# Editing a minibinder against Legionella RNA 2',3'-cyclic phosphodiesterase

Target, RNA 2',3'-cyclic phosphodiesterase from Legionella: MNTIRVFFAIVPPKEIRCHLLTVLQFLKQEMPGDYIRWVDIENLHITLHFIAQFRINDLALVSKRVSNALKDIPCFQLDLGPVEWFPSLRHPKILSLNVEPHDFLAKFVSIITQSFDFLNYPIESRSFRGHMTLARVHYQQKQQKLLSQFELGEIPPMTVDKIYFIESKPGQKRSTYTTLTEFQLLKTGQGK

Starting binder: QKMTLEEILEALIDYYYERMEAEAKRSSENADEDDDPFDAPENGSPSFRIYAALDRLLDELEQ

In silico complex, binder last:
């Protein structure tokens, strides 16, 4: 059976992307060496759930199930920050932007995954951590001073109005992302 | 040649870092780790919890 690599994600809207670009430009100026591989601005995302071997034949059914599970959920806001090294400054593998609230996002992920749990994809046993990967350390130089405190401007709260289902295709240097399905959340009636 | 407390803690931190890494690799089903969206799990892993506690302790001692 043919499988593809897929994930459900929140993608920052254009107004948030402008702020993220400023953050990335500042961080690149502060750490300009080639030992850090920065994520392209168009690839920034918050991963909700990853499936390494998604059966292509399940696409229509999963899309319908998830759409039905999410259609009545209102748009919501997430808080972005702070930036931190993961797992720590002592072993700086990933430069991570924290995304809150974690517990709300964990419940939201559960809604998605339960809509197709009868398909028996592997269950994630790890606790959910809301984050956006900004960069990965490519080569760790023992003498290189890494930024230990991040004095960044505020990023405004991010409104989430849709969820993306994305295929990650292996590439020569990096993966390419193709949106398979978008799931629109319920617009609130409180707009003015 | 006696190790300082800080040197012992650093060695333990490195030890649990490597165990944490090995546990993460065993949970991955793909060979290309650059594409894995779960590259920073918080979980019930004993190795990660021990790593984090030791890292915080060393921070306190170095103040």
């Amino acid at each position: 059976m043919n499988t593809i690599r897929v994930f459900f994600a929140i993608v920052p809207p254009k107004e948030i992307r402008c702020h993220l670009l400023t953050v990335l430009q500042f961080l690149k100026q502060e750490m300009p060496g080639d030992y850090i591989r920065w994520v392209d601005i168009e690839n920034l995302h918050i991963t909700l759930h990853f499936i390494a071997q998604f059966r292509i034949n399940d696409l229509a059914l999963v899309s319908k199930r998830v759409s039905n599970a999410l259609k009545d959920i209102p748009c919501f806001q997430l808080d972005l920050g702070p930036v931190e090294w993961f797992p720590s400054l002592r072993h700086p593998k990933i430069l991570s932007l924290n995304v809150e609230p974690h517990d709300f996002l964990a419940k939201f992920v559960s809604i998605i995954t339960q809509s197709f749990d009868f398909l028996n994809y592997p269950i994630e046993s790890r606790s959910f951590r809301g984050h956006m990967t900004l960069a990965r350390v490519h080569y760790q130089q023992k003498q290189q001073k890494l930024l230990s405190q991040f004095e960044l401007g505020e990023i405004p709260p991010m409104t989430v109005d849709k969820i993306y289902f994305i295929e990650s295709k292996p590439g020569q240097k990096r993966s390419t992302y193709t949106t398979l399905t978008e799931f629109q959340l319920l617009k609130t009636g409180q707009g003015k | 040649q006696k190790m300082t407390l800080e040197e012992i803690l650093e060695a333990l931190i490195d030890y649990y870092y490597e165990r944490m890494e090995a546990e993460a690799k065993r949970s991955s089903e793909n060979a290309d780790e650059d594409d894995d969206p779960f590259d920073a799990p918080e979980n019930g892993s004993p190795s990660f919890r021990i790593y984090a506690a030791l890292d915080r302790l060393l921070d306190e001692l170095e103040q």

Every structure and binding outcome here was computed, and none was measured.

Step 1. Y17T+S27Y+A40E altered the starting binder, the first parent. In its first helix, Y17 lay against target P87 and H91 and S27 grazed target R126, while loop residue A40 touched target H131. Predicted affinity was far lower. No reliable bound structure emerged, so lost packing at 17 could not be separated from possible crowding at 27 or 40.

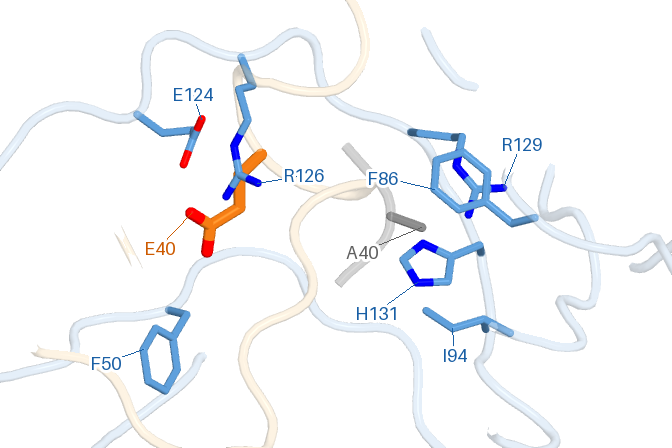
A40E on the parent's pose near target R126, R129 and H131, with the old side chain gray, the new one orange and target residues blue. Here and below, any dashes link polar atoms that lie close in one sampled model; the text goes by what most predictions agree on, which may be fewer bonds.

Step 2. Y17I+D59Y replaced the ring against target P87 and H91 and a second-helix aspartate that formed a salt bridge with target R90. The variant came out far behind in the prediction, with no dependable placement. Losing either the flat ring or the charge pair could have been responsible.

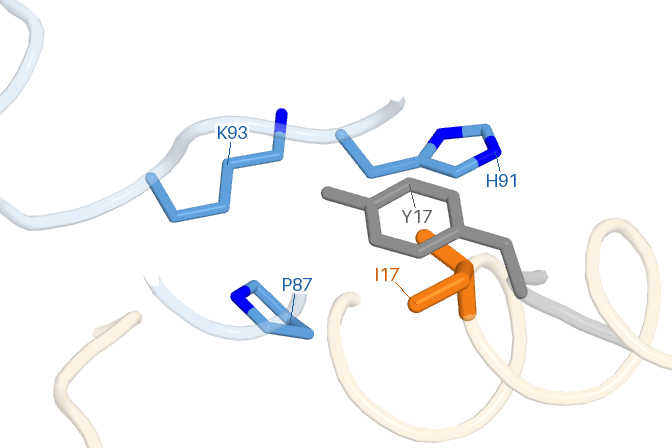
Y17I beside target P87, H91 and K93.

Step 3. Y17F+F38W+E42D changed the same ring and two loop residues. F38 had touched target R126 and hydrogen-bonded to it through the backbone; E42 had met target R129 and made a backbone hydrogen bond with S127. Predicted affinity was higher, and this variant became the parent. F17 kept the tyrosine's partners and added target K93, W38 settled against P87 and K93, and D42 touched R126. Binder D34 gained a salt bridge to target R136, and binder A40 a backbone hydrogen bond to R126. Two rings sharing the proline and lysine surface plausibly helped, though no edit was tested alone.

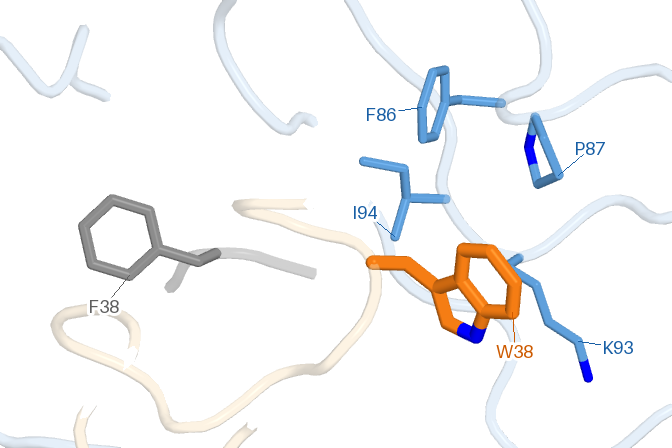
F38W near target F86, P87 and K93, with the old binder laid onto the new pose.

Step 4. F17D+Y51W edited both helices. F17 had covered target P87, H91 and K93, while Y51, in the second helix, packed against target P87, S88 and H91 and hydrogen-bonded to the latter two. Predicted affinity fell sharply, and the binder could not be placed reliably. Aspartate probably covered this surface poorly, and tryptophan may have been too bulky.

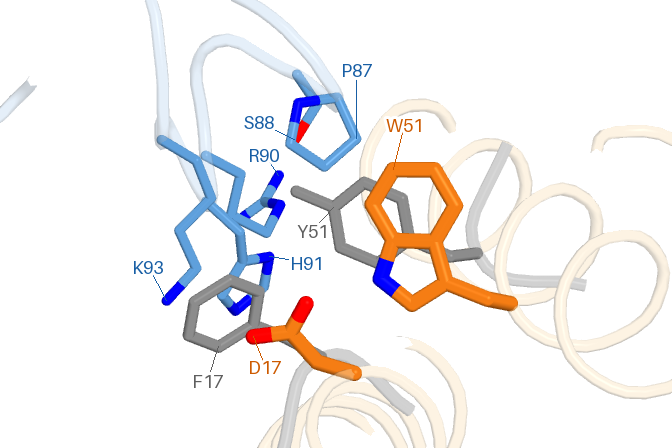
Y51W and F17D near target P87, S88, H91 and K93.

Step 5. In N30L+W38F+E62W, loop residue N30 had hydrogen-bonded to target R5 and touched A52, W38 had rested on target P87 and K93, and E62, ending the second helix, had paired with target R90. The design came out behind in the prediction. F38 retained the tryptophan's partners and added target F86, but L30 and W62 only brushed theirs, and the D34 and A40 bonds gained in step 3 disappeared. Lost polar interactions were a plausible cause.

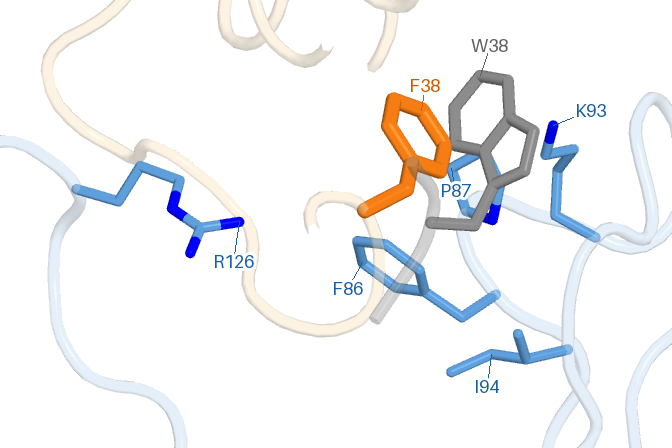
W38F beside target F86, P87 and K93.

Step 6. D35T+D42E altered two loop acids: D35 had formed a salt bridge with target R5, and D42 had touched target R126. Predicted affinity was lower. T35 now met target F50 and E42 met F86, while binder A40 lost its bond to R126 and binder P41 left F86. The new packing apparently did not repay the lost arginine contacts.

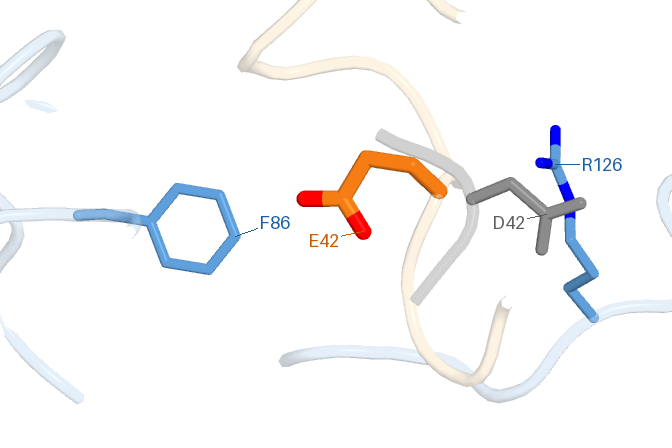
D42E near target F86 and R126.

Step 7. F17E+Y51Q exchanged the two rings around target P87 and H91 for flexible polar side chains. The prediction put the variant far behind and gave no trustworthy complex. Glutamine can hydrogen-bond, but neither replacement offered an aromatic face, which this patch seemed to favor.

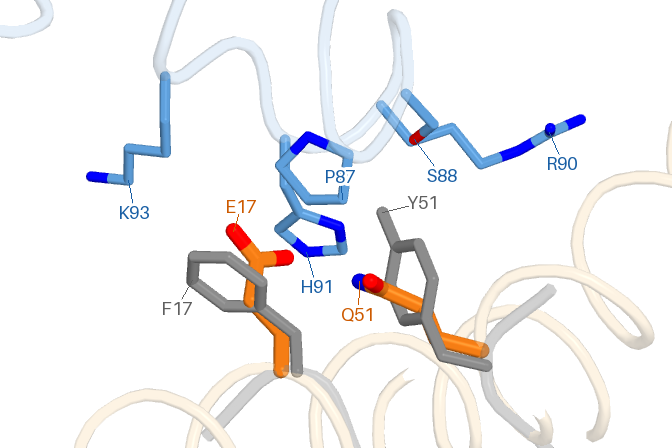
Y51Q and F17E on the parent's pose near target P87, S88, H91 and K93.

Step 8. E33M+N43V+Y51F edited two loop residues and the second-helix tyrosine. E33 had nestled against target F7, T47, F50 and Y177, hydrogen-bonding to H45 and T47 and, through its backbone, to S168 and S175. N43 had skimmed target F86 and R129, and Y51 had bonded to target S88 and H91. Predicted affinity dropped. V43 packed against F86 and R129, but M33 made only glancing contacts. F51 kept its packing without the hydrogen bonds, and binder D55 also lost its bond to S88. Either depleted polar network could explain the decline.

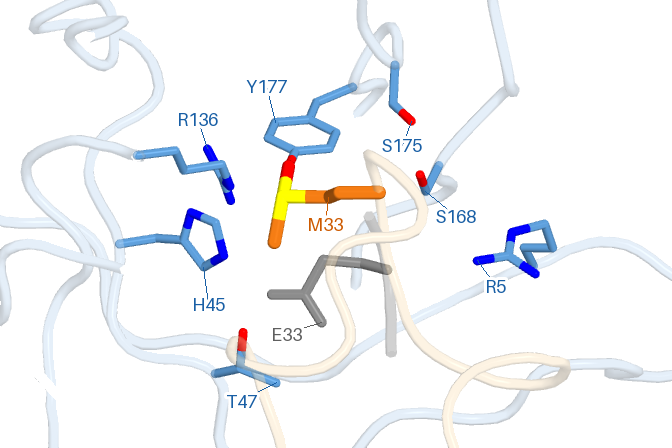
E33M near target H45, T47, S168, S175 and Y177.

Step 9. F48A+D55R changed the second helix, where F48 had leaned on target F86, and D55 had hydrogen-bonded to target S88 and held R90 by a salt bridge and a backbone hydrogen bond. The variant came out far behind in the prediction, without a credible bound arrangement. Arginine likely repelled R90, and alanine offered F86 little surface.

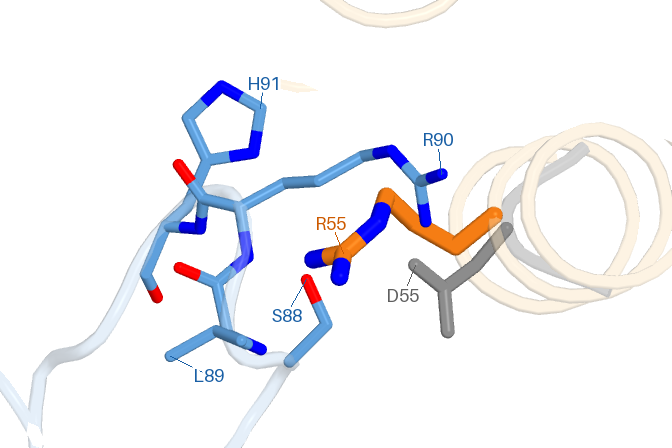
D55R on the parent's pose near target S88, R90 and H91.

Step 10. E33M+P41L+Y51F revisited the glutamate bonded to target H45 and T47 and the tyrosine bonded to target S88 and H91, and also replaced a loop proline touching target F86. Predicted affinity was lower. L41 still met F86, and binder D42 gained a hydrogen bond to target S127. However, M33 merely grazed target R5, and both F51 and binder D55 lacked bonds to S88. The echo of step 8 implicated the shared edits without distinguishing between them.

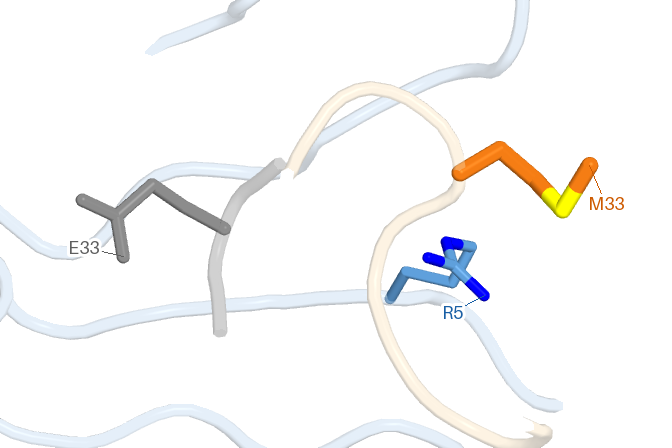
E33M near target R5, with the old binder laid onto the new pose.

Step 11. D32G+D36N removed two loop charges. D32 had made a backbone hydrogen bond to target R5, and D36 a salt bridge to target R136. Predicted affinity was essentially unchanged, and the parent stayed. G32 preserved the bond, which needed no side chain, and N36 still touched R136. Binder G44 added a backbone hydrogen bond to target S127. Both charges appeared dispensable.

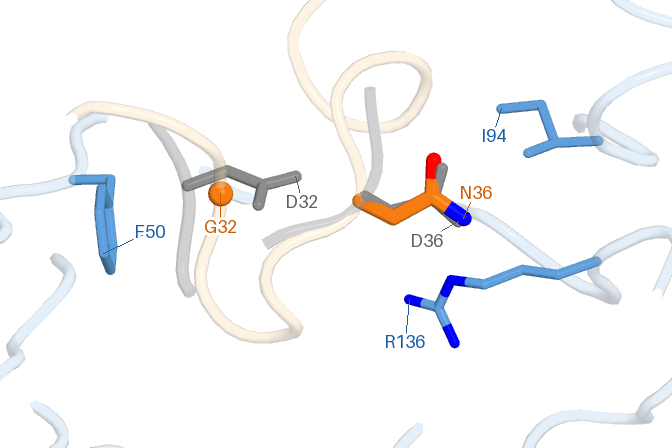
D32G and D36N near target F50, I94 and R136.

Step 12. D14E+A31L+D55F altered a first-helix aspartate hydrogen-bonded to target H91, a loop alanine whose backbone bonded to target R126, and the aspartate holding target S88 and R90. Predicted affinity was much lower. E14 kept its bond and added a salt bridge to R90, while L31 only brushed target F50. F55 lay against S88 and R90 without bonding to either, and binder L58 left R90. Packing was probably a poor substitute for the carboxylate at 55.

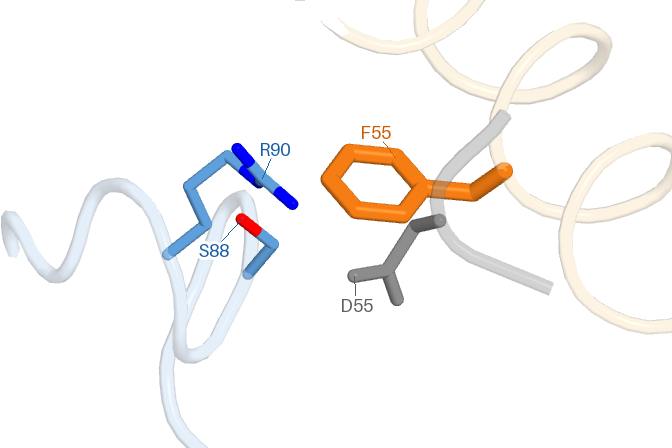
D55F beside target S88 and R90.

Step 13. D32G+Y51N changed the loop residue bonded to target R5 and the tyrosine against target P87, S88 and H91. The design came out far behind in the prediction, and its position on the target was uncertain. Since D32G had been tolerated in step 11, suspicion fell on asparagine, likely too short to replace the ring.

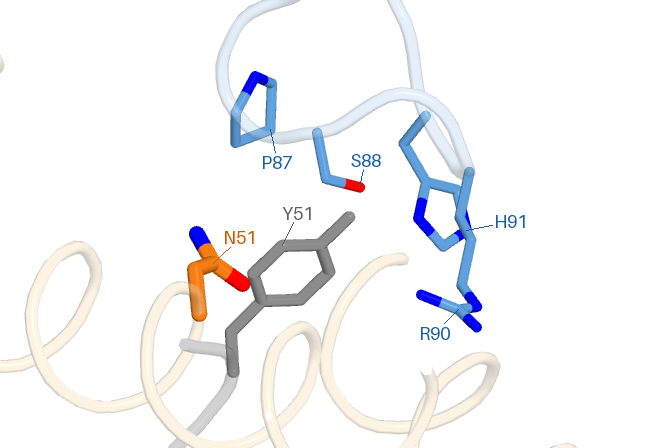
Y51N on the parent's pose near target P87, S88 and H91.

Step 14. D39E+D55E lengthened two acids by one carbon each. Loop residue D39 had hydrogen-bonded to target T133 and paired with R136; D55 had held target S88 and R90. Predicted affinity fell steeply. Both salt bridges and the S88 bond survived, but E39 lost T133 and E55 lost the backbone bond to R90. These modest changes did not fully explain so large a drop, though they suggested that length mattered as well as charge.

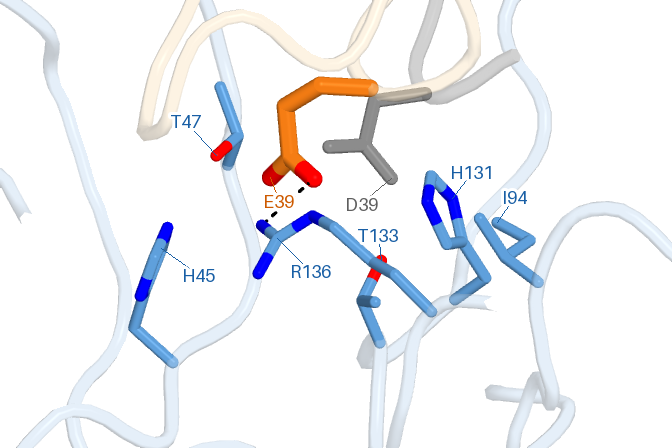
D39E near target H131, T133 and R136.

Step 15. A31L+D34I+L58I edited the alanine bonded to target R126, a loop aspartate bonded to target R136, S175 and Y177, and a second-helix leucine against target R90. The variant came out about level in the prediction and was not kept. L31 had no stable partner, I58 still touched R90, and I34 packed against target F7, T47, F50 and S168. That packing, with a new salt bridge from binder D32 to target R5, may have offset the lost bonds. Tolerance of A31L here also made it a less likely culprit in step 12.

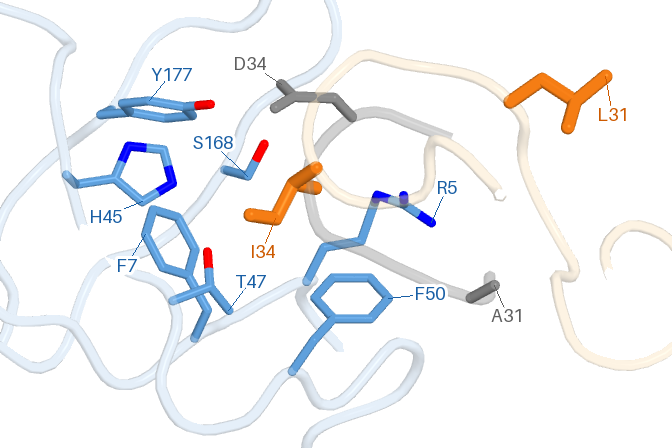
D34I and A31L near target F7, T47, F50 and S168.

Step 16. D36Q+F48L replaced the loop acid paired with target R136 and the second-helix ring against target F86. Predicted affinity was higher, and both edits were kept. Q36 touched R136 without a salt bridge, L48 maintained contact with F86, and binder N43 gained packing and a hydrogen bond to the backbone of target S127. The loop may have settled more favorably, but the contacts did not reveal which edit helped.

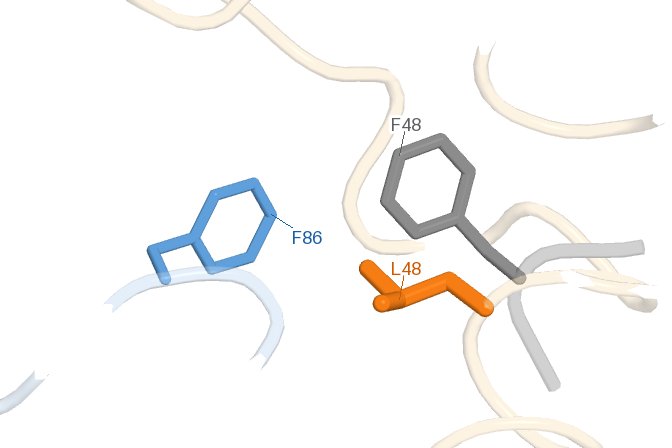
F48L beside target F86.

The best design carried Y17F+D36Q+F38W+E42D+F48L, from steps 3 and 16. Its interface was modelled with confidence, and its predicted affinity was far higher than the starting binder's.

Final binder: QKMTLEEILEALIDYYFERMEAEAKRSSENADEDDQPWDAPDNGSPSLRIYAALDRLLDELEQ

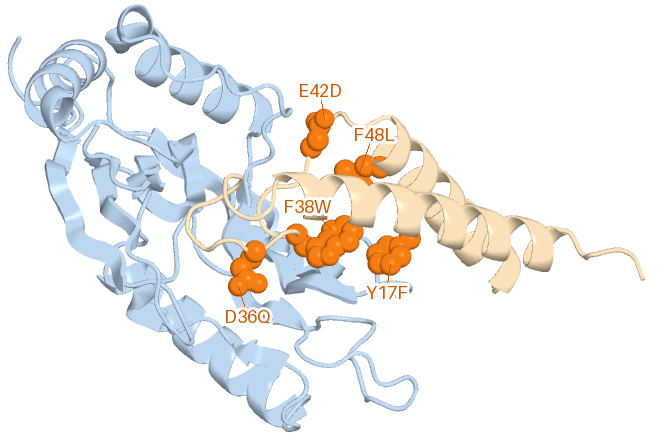
The final complex, with the target pale blue, the binder pale orange and side chains differing from the start as orange spheres.

For this target, the predictions favored aromatic binder residues around target P87, H91 and K93: phenylalanine at 17, tryptophan at 38 and tyrosine at 51, whose hydroxyl could bond to S88 and H91. Against target F86, leucine sufficed at 48. They also favored well-placed acids: aspartate at 55 for target S88 and R90, aspartate at 39 for T133 and R136, and glutamate at 33 for H45 and T47. The best design retained binder D35 against target R5, and D59 and E62 against R90, whereas positions 32, 34 and 36 tolerated losing their charge. Since edits always came in groups, these preferences remain inferences. The predictions argued against nonaromatic residues at 17, any replacement tried at 51 or 55, methionine at 33, and lengthening the aspartates at 39 and 55 together.